Designing a minibinder for a Ruminococcus leucine-rich repeat protein

A tryptophan near the end of the chain marks one edge of the site on this target, a leucine-rich repeat domain-containing protein from Ruminococcus bicirculans. It sits on a strand, while most of the site consists of loops that mix hydrophobic and polar residues. Every structure and outcome described here is computed, and nothing has been measured.

Target sequence: MNSIFIYKKINGEVIITGLQEGVAETAIEIPETIENMPVVEIGPKAFEFSTITDIKIGINIRKIEKEAFAHCRKLNSVTWNCKCNAIPDKCFYRCTELKKFDFTAIKRVGQYAFGESGLQEVYIPQNIEMIGDGAFNICSELHSVTWN

Starting binder sequence: MKRKLKIGYEKWFENLSEDPEIGLKQLKTIAMIYAAVFGGDEEIQKMLKELNNLKPKSKEEVQKKAEKLLKILDELDKKQ

Here is the predicted structure of the unmutated complex.
Amino acid sequence: MNSIFIYKKINGEVIITGLQEGVAETAIEIPETIENMPVVEIGPKAFEFSTITDIKIGINIRKIEKEAFAHCRKLNSVTWNCKCNAIPDKCFYRCTELKKFDFTAIKRVGQYAFGESGLQEVYIPQNIEMIGDGAFNICSELHSVTWN
Amino acid sequence: MKRKLKIGYEKWFENLSEDPEIGLKQLKTIAMIYAAVFGGDEEIQKMLKELNNLKPKSKEEVQKKAEKLLKILDELDKKQ
């Protein structure tokens, strides 16, 4: 394998389960395909405790599992390009450098999704349906929440 | 959209920090969310002002505010 990702192949589709050891890149883009198969899922805890600074979620991703980016303490840029409208439980838990997130496409925010994160402002979109328990718990820098 | 937004806060209050400063920040956060969603409600606006001016000396002081806030949130959920 020549990928920087650890992944599983299931029924002609790829599920990302992590990064290989020793990966130097901190700005990461989830590719549309690996081995000519669509990359469709980011598995549980896939990037937990990673030193990534930037993540671009690939267009073919339809599912992101709980804790996918938990404890990414250097993560400061997320590009949510996928059709997913739900941020899973603890997805960005303890992302202490994540100062902003674009909620425009989001309908549901999971439990502790941004718990102990660095978010400074939250713009709640009108299409939001659920804010899970503790979704912004202990966001020490959070000083503004607005309804759009 | 309707104002049928579901906001979970049970664990917010169950896991309120023993540290008065952290506990106060937890209360401010959920109060800010409700103040944004229910912007015209005088009770949540008043509570947020109280929380912003509070310099707590004990967890008991923060817990008393938590009890008041919980009642306000429960009432606001009924207004949807």
């Amino acid at each position: 394998m020549n990928s920087i990702f650890i992944y599983k192949k299931i029924n002609g589709e790829v599920i990302i389960t992590g990064l290989q050891e020793g990966v130097a890149e901190t700005a990461i883009e989830i590719p549309e395909t690996i081995e000519n198969m669509p990359v469709v899922e980011i598995g549980p805890k896939a990037f937990e405790f990673s030193t990534i600074t930037d993540i671009k979620i690939g267009i073919n991703i339809r599912k992101i599992e709980k804790e996918a980016f938990a404890h990414c303490r250097k993560l400061n840029s997320v590009t949510w390009n996928c059709k997913c409208n739900a941020i899973p439980d603890k997805c960005f838990y303890r992302c202490t450098e994540l100062k902003k997130f674009d909620f425009t496409a989001i309908k549901r925010v999971g439990q502790y999704a941004f718990g102990e994160s660095g978010l400074q402002e939250v713009y709640i979109p009108q299409n939001i349906e659920m804010i899970g328990d503790g979704a912004f718990n202990i966001c020490s820098e959070l000083h503004s929440v607005t309804w759009n | 959209m309707k104002r049928k937004l579901k906001i979970g806060y049970e664990k917010w209050f169950e896991n309120l920090s023993e540290d008065p400063e952290i506990g106060l920040k937890q209360l401010k956060t959920i109060a800010m969310i409700y103040a944004a969603v229910f912007g015209g409600d005088e009770e949540i606006q008043k509570m947020l002002k109280e929380l912003n001016n509070l310099k707590p000396k004990s967890k008991e002081e923060v817990q008393k505010k938590a009890e008041k806030l919980l009642k306000i949130l429960d009432e606001l959920d009924k207004k949807q």

The 80-residue binder meets the target through a loop spanning positions 5 to 9, the start of helix 1 and one face of helix 2. Residues numbered above 100, including that tryptophan, Trp147, belong to the target, and all others named here belong to the binder. Each round mutates the best design so far and is compared with it.

Round 1. Problem: In the binder's loop, Leu5 rests against target Ile128, Glu129, Met130, Ile131 and Trp147, while the backbones of Gly8 and Glu10 hydrogen-bond to Ile131 and Asp133, respectively. What do Leu5Arg, Gly8Leu and Glu10Gln do? Solution: They bring a large predicted loss and are dropped. The backbone bonds survive and Leu8 adds contact with Gly132 and Asp133, but Arg5 keeps only Ile128 and Trp147, and binder Met32 leaves Leu142. A charge between hydrophobic side chains may be costly, though it is not tested alone.

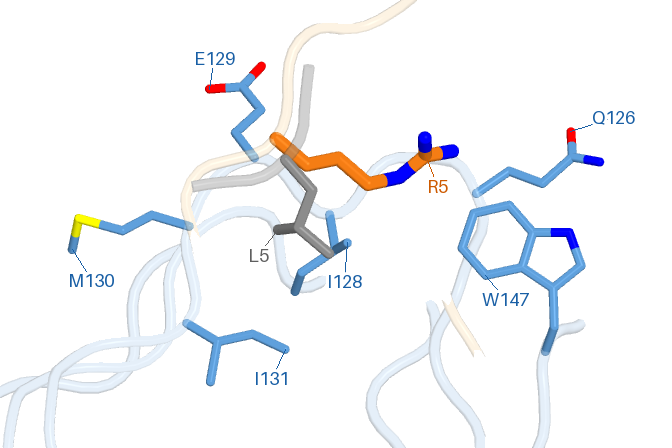
Leu5Arg near target Ile128, Met130, Ile131 and Trp147, with the old side chain gray, the new one orange and target residues blue. In every panel, a dashed line is a polar contact in that particular model; some don't hold up in repeat predictions, and the text doesn't count them.

Round 2. Problem: Asn15 in helix 1 hydrogen-bonds to target Tyr112, and in helix 2, Ile22 leans on Ile138 and Lys25 grazes Ser140. How do Asn15Ser, Ile22Ser and Lys25Pro fare? Solution: The variant ranks far lower and cannot be placed reliably on the target. Proline may disrupt helix 2, and the short serines may fail to reach the old partners.

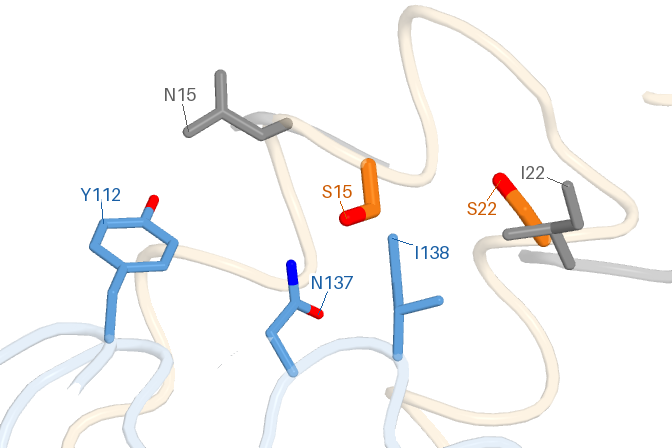
Asn15Ser and Ile22Ser, overlaid on the earlier pose, with target Tyr112, Asn137 and Ile138.

Round 3. Problem: Loop residue Tyr9 only brushes target Asp133, whereas Lys11 in helix 1 hydrogen-bonds to Gln111 and lies against Tyr112 and Asp133. What follows from Tyr9Leu and Lys11Glu? Solution: The pair is predicted to impair binding and is set aside. Glu11 keeps Gln111 and Asp133 but loses Tyr112, and binder Leu5 slips off Ile131. An acid beside Asp133 could be unfavorable in this combination, but removing the Tyr9 ring may matter as much.

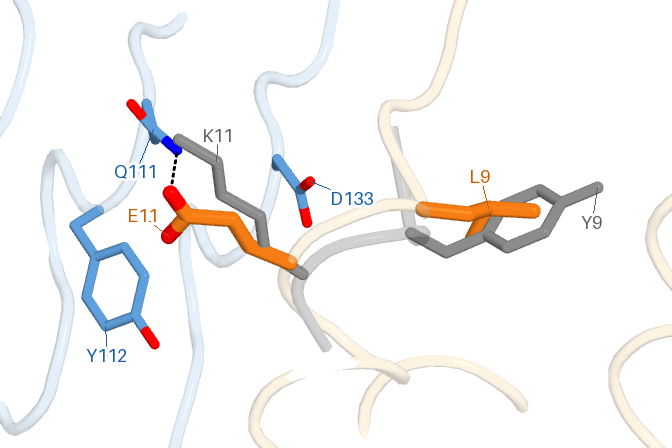
Lys11Glu and Tyr9Leu beside target Gln111, Tyr112 and Asp133.

Round 4. Problem: Lys11 meets target Gln111, Tyr112 and Asp133, and Ile33 in helix 2 sits against Phe136 and Val145. What happens with Lys11Asn and Ile33Tyr? Solution: The calculation strongly disfavors them and finds no dependable arrangement of the complex. Tyrosine may be too bulky for this hydrophobic spot, and asparagine lacks the reach of lysine.

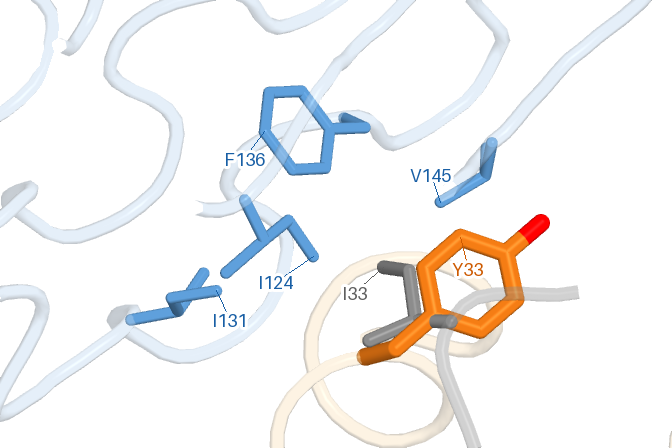
Ile33Tyr among target Ile124, Ile131, Phe136 and Val145.

Round 5. Problem: Leu5 touches the target from Ile128 to Ile131 and at Trp147, and Lys6 pairs its backbone with those of Glu129 and Ile131. How does the loop take Leu5Phe and Lys6Ser? Solution: The mutations are predicted to be severely damaging. The binder's position becomes uncertain, so one can only suspect that the rigid ring fits poorly and disturbs the neighboring backbone pairing.

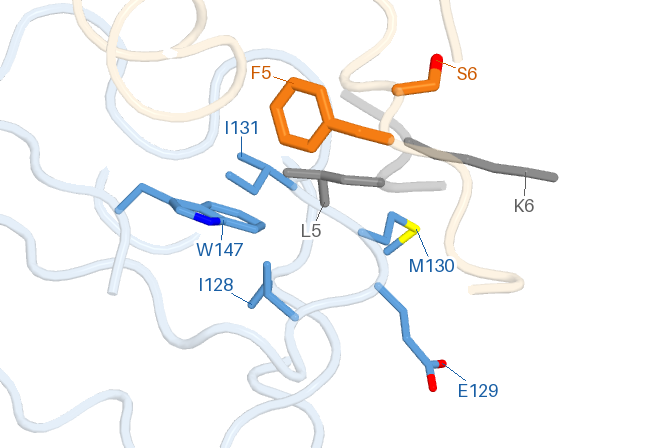
Leu5Phe and Lys6Ser, overlaid on the earlier pose, with target Ile128 to Ile131 and Trp147.

Round 6. Problem: Along helix 2, Ile22 contacts target Ile138, and Ala36 lies against Val145 and Thr146. What is the effect of Ile22Val and Ala36Arg? Solution: A large predicted loss results, with no trustworthy model of the interface. A long, charged arginine plausibly cannot fit where a methyl group meets the target strand, although the shortening at position 22 may contribute.

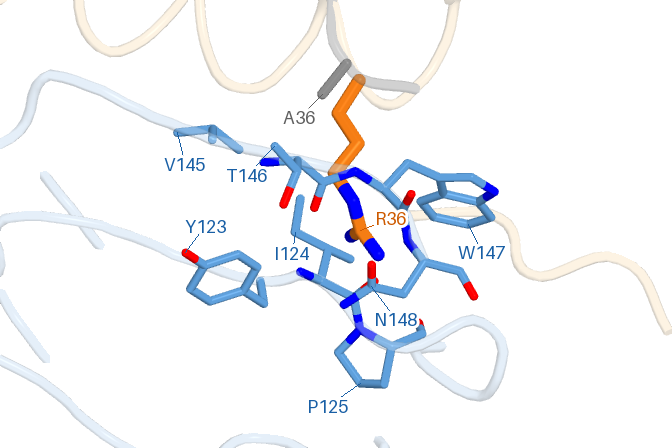
Ala36Arg, overlaid on the earlier pose, near target Ile124, Val145, Thr146 and Trp147.

Round 7. Problem: Gly8 bonds to target Ile131 through its backbone, and Tyr9 skims Asp133. Where do Gly8Ala and Tyr9Asn leave the design? Solution: It ranks lower, so the starting design stays. Ala8 gains contact with Gly132 and Asp133, but binder Trp12 loses Phe136 and Asn137. The altered loop may unsettle helix 1, offsetting the added packing.

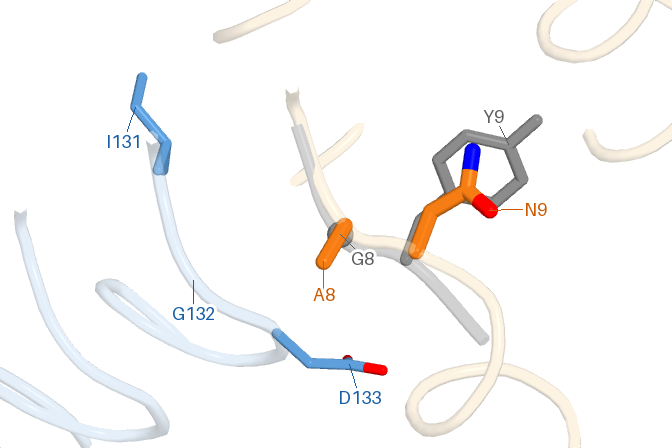
Gly8Ala and Tyr9Asn beside target Ile131, Gly132 and Asp133.

Round 8. Problem: Lys6 makes backbone bonds to target Glu129 and Ile131, Glu10 makes one to Asp133, and Lys11 reaches Gln111, Tyr112 and Asp133. What comes of Lys6Met, Glu10Thr and Lys11Glu? Solution: They are predicted to be tolerated, ranking about the same, and are not adopted. The backbone bonds persist, Met6 touches Met130, and Glu11 hydrogen-bonds to Gln111 and Tyr112, while Leu5 loses Ile131. Glutamate at position 11 thus appears acceptable in some settings, perhaps when Tyr112 stays engaged.

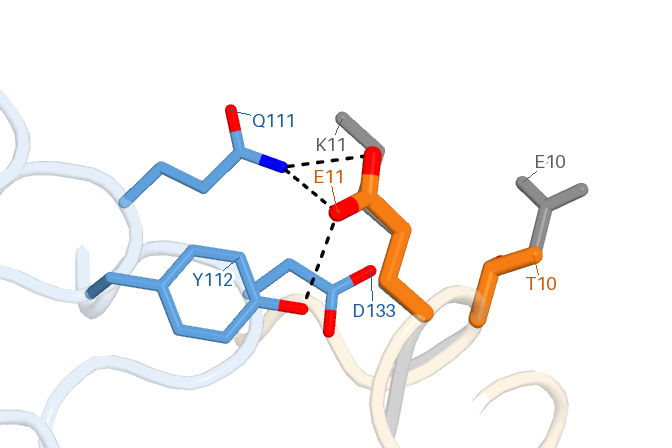
Lys11Glu and Glu10Thr with target Gln111, Tyr112 and Asp133.

Round 9. Problem: Loop residue Ile7 touches target Ile131, Ile22 touches Ile138, and Ile33 touches Phe136 and Val145. What if they undergo Ile7Leu, Ile22Val and Ile33Ala? Solution: This is predicted to impair binding greatly, and no reliable complex emerges. Trimming two hydrophobic side chains and reshaping a third probably leaves gaps, but their effects cannot be separated.

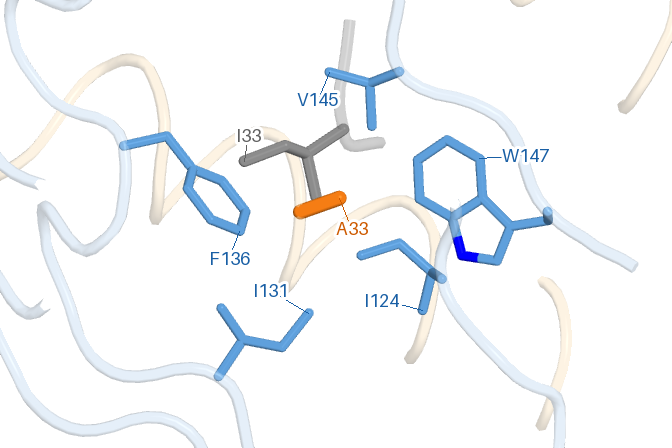
Ile33Ala among target Ile124, Ile131, Phe136, Val145 and Trp147.

Round 10. Problem: In helix 2, Lys25 has only marginal contact with target Ser140, while Gln26 hydrogen-bonds to Asn137 and lies against it and Ile138. How do Lys25His and Gln26Asn compare? Solution: The ranking is essentially unchanged, and the pair is not kept. His25 meets Ser140 and bonds to the Cys139 backbone, and Asn26 bonds to Asn137 and the Ile138 backbone. Losses elsewhere may cancel these gains, as Leu5 parts from Ile131, Asn15 from Tyr112 and Thr29 from Phe136.

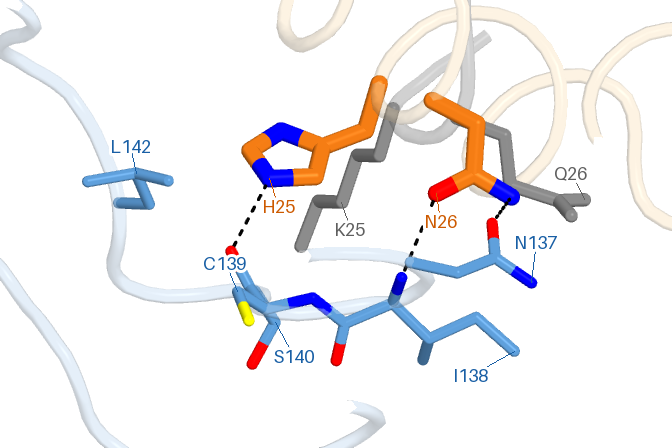
Gln26Asn and Lys25His facing target Asn137 to Ser140 and Leu142.

Round 11. Problem: Loop residue Lys2 has no lasting target contact, Leu5 covers Ile128 to Ile131 and Trp147, and Thr29 in helix 2 meets Phe136. What do Lys2Ser, Leu5Val and Thr29Ile yield? Solution: They give a predicted gain, and this becomes the best design so far. Val5 retains Ile128 and Trp147, and Ile29 now rests on Cys139 and Leu142. Binder Lys25 bonds to the Leu142 backbone and Ala36 reaches Trp147, though Ile7 loses Ile131 and Met32 loses Leu142. Replacing a hydroxyl with hydrocarbon at position 29 plausibly suits this nonpolar patch, but no mutation can be credited alone.

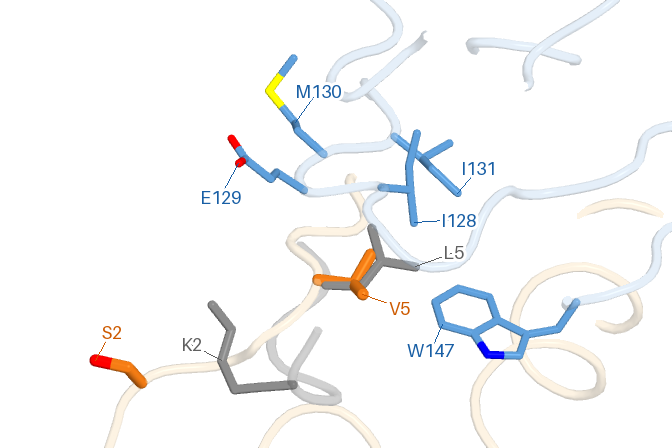
Leu5Val and Lys2Ser with target Ile128 to Ile131 and Trp147.

Round 12. Problem: Loop residue Lys4 grazes target Ile128 and Glu129, Lys6 pairs with Glu129 and Ile131 and touches Met130, and the Glu10 backbone bonds to Asp133. What about Lys4Leu, Lys6Gln and Glu10Leu? Solution: The variant ranks far lower and is discarded. The binder shifts, none of the three positions holds a stable contact, and Ala36 loses Trp147. Losing two lysines near acidic Glu129 may contribute, as may putting leucines at formerly polar positions.

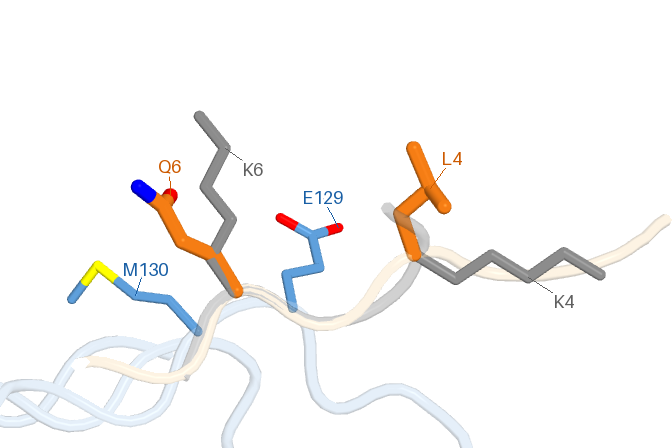
Lys6Gln and Lys4Leu with target Glu129 and Met130.

Round 13. Problem: Tyr9 lightly touches target Asp133, and Ile33 now rests on Val145 alone. How are Tyr9His and Ile33Met received? Solution: They are heavily disfavored by the calculation. Met33 lies against Ile131 and Phe136 instead, and Lys25 gains a bond to the Ser140 backbone, but Trp12 loses Gly134 and Phe136, and Lys6 loses Met130. The longer methionine may disturb neighboring packing, though His9 could share the blame.

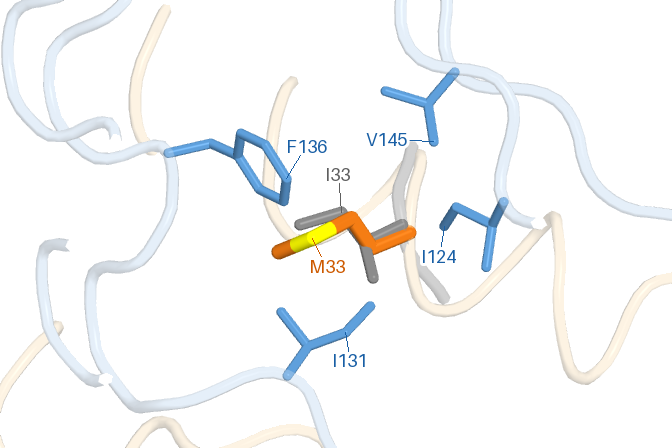
Ile33Met among target Ile124, Ile131, Phe136 and Val145.

Round 14. Problem: Gly8 offers only its backbone bond to target Ile131, while Trp12 in helix 1 covers Gly134, Phe136 and Asn137 and bonds through its backbone to Asp133. What results from Gly8Tyr and Trp12Val? Solution: The pair is predicted to improve binding greatly and is carried forward. Both backbone bonds remain, Tyr8 spreads over Met130, Gly132 and Asp133, and Val12 touches Asn137. Ile7 regains Ile131, Met32 regains Leu142 and Ile29 adds Phe136, while Lys6 leaves Met130, Asn15 leaves Tyr112 and Ala36 leaves Trp147. The ring may exploit the open surface over the target's glycine while the smaller valine lets helix 2 settle, but neither is tested separately.

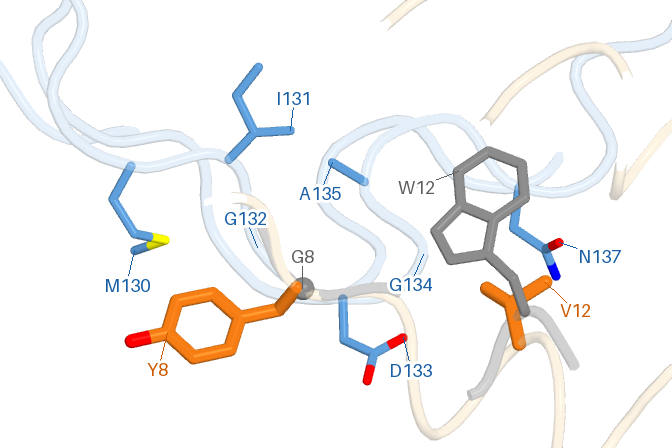
Gly8Tyr and Trp12Val along target Met130 to Ala135 and Asn137.

Round 15. Problem: Lys25 lies against target Ser140 and bonds to the Leu142 backbone, while Leu73 in helix 4 has no consistent target contact. What do Lys25Asn and Leu73Thr change? Solution: There is no clear predicted gain or loss, and the best design so far stands. Asn25 merely skirts Ile138, Cys139 and Ser140, which suggests that the lysine's hydrogen bond is dispensable.

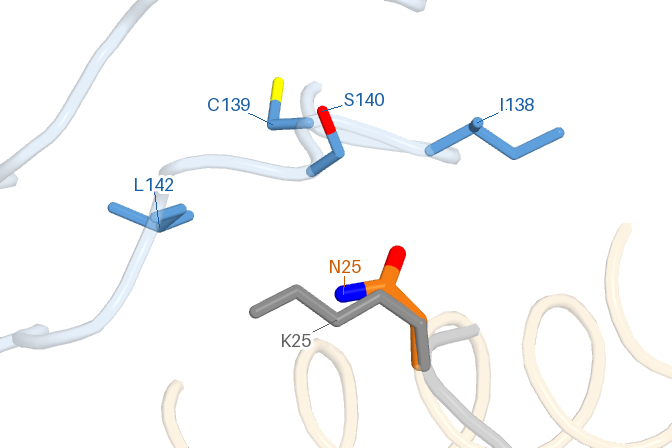
Lys25Asn near target Ile138, Cys139, Ser140 and Leu142.

Round 16. Problem: Gln26 hydrogen-bonds to target Asn137 and touches Ile138, and Ile33 now leans on Phe136. How do Gln26Ile and Ile33Leu perform? Solution: They are predicted to be highly damaging. Leu33 touches both Phe136 and Val145, but Ile26 keeps only Ile138, and Lys25 loses its bond to Leu142. An isoleucine side chain cannot hydrogen-bond to Asn137, a likely cost, and leucine's different branching may add to it.

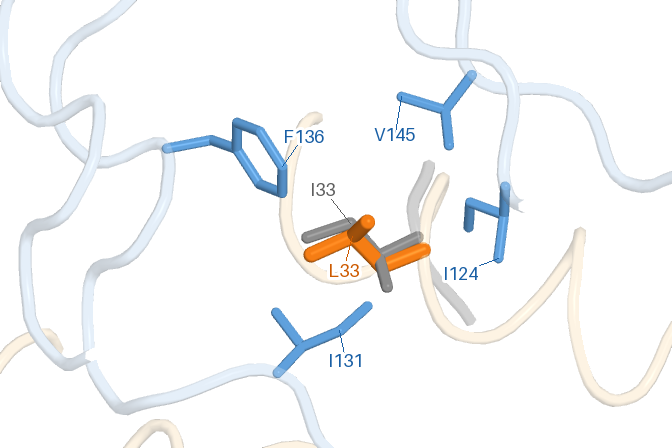
Ile33Leu among target Ile124, Ile131, Phe136 and Val145.

Round 17. Problem: Ile7, Ile22 and Ile33 rest on target Ile131, Ile138 and Phe136, respectively. What is the verdict on Ile7Arg, Ile22Tyr and Ile33Leu? Solution: The design ranks far lower. The binder sits differently, with Arg7 lacking a steady partner, Tyr22 just reaching Gln126, and Leu33 on Ile131 and Val145. Charge and bulk in place of compact hydrophobic contacts probably undo the original fit.

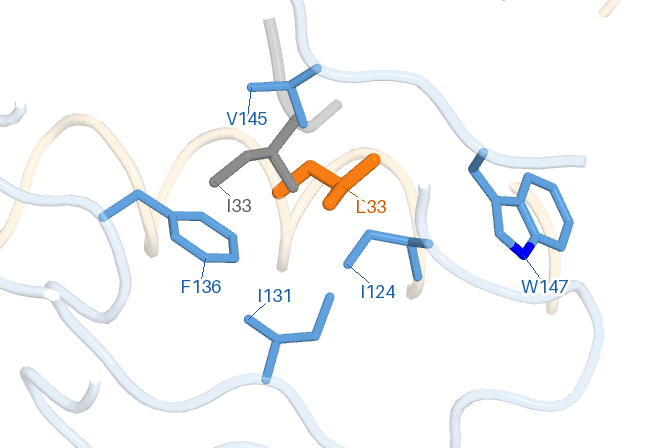
Ile33Leu with target Ile124, Ile131, Phe136, Val145 and Trp147.

The best design overall comes from round 14 and ranks far higher than the start, with a confidently predicted interface. It carries Lys2Ser, Leu5Val and Thr29Ile from round 11, together with Gly8Tyr and Trp12Val.

Final binder sequence: MSRKVKIYYEKVFENLSEDPEIGLKQLKIIAMIYAAVFGGDEEIQKMLKELNNLKPKSKEEVQKKAEKLLKILDELDKKQ

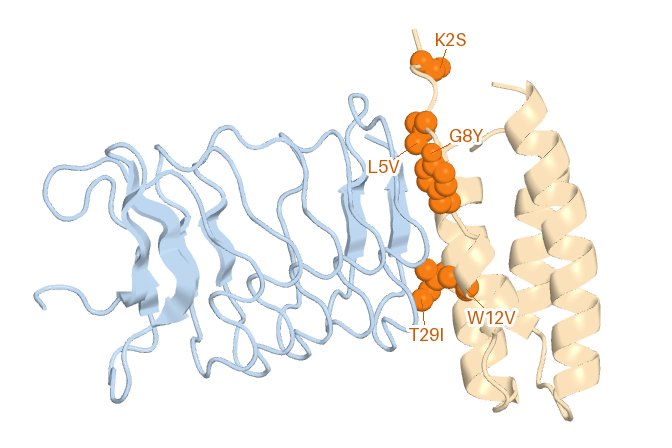
The whole final complex, with the target pale blue, the binder pale orange and side chains that differ from the start as orange spheres.

What does this target want from a binder? The predictions favor a loop whose backbone pairs with target Glu129 and Ile131 through positions 6 and 8, followed by a helix whose first backbone groups bond to Asp133. Around these bonds they favor compact hydrophobic side chains, with Val5 against Ile128 and Trp147 and Ile7 against Ile131, and an aromatic Tyr8 combined with a small Val12.

On helix 2, the favored face is mostly aliphatic. Ile22 meets target Ile138, Ile29 and Ile33 share Phe136, Met32 spans Leu142, His143 and Val145, Ala36 fits against Val145 and Thr146, and Val37 meets Trp147. Gln26 supplies a polar partner for Asn137. Positions 11 and 25 accept some other polar residues, and extra hydrogen bonds alone do not guarantee a predicted gain.

The predictions disfavor variants with arginine at positions 5, 7 or 36, phenylalanine at 5, or proline within helix 2, as well as the joint replacement of Lys4, Lys6 and Glu10. Every variant that replaces Tyr9, Ile22 or Ile33 also ranks lower. Those mutations always come with others, so keeping these residues is the cautious reading of the predictions.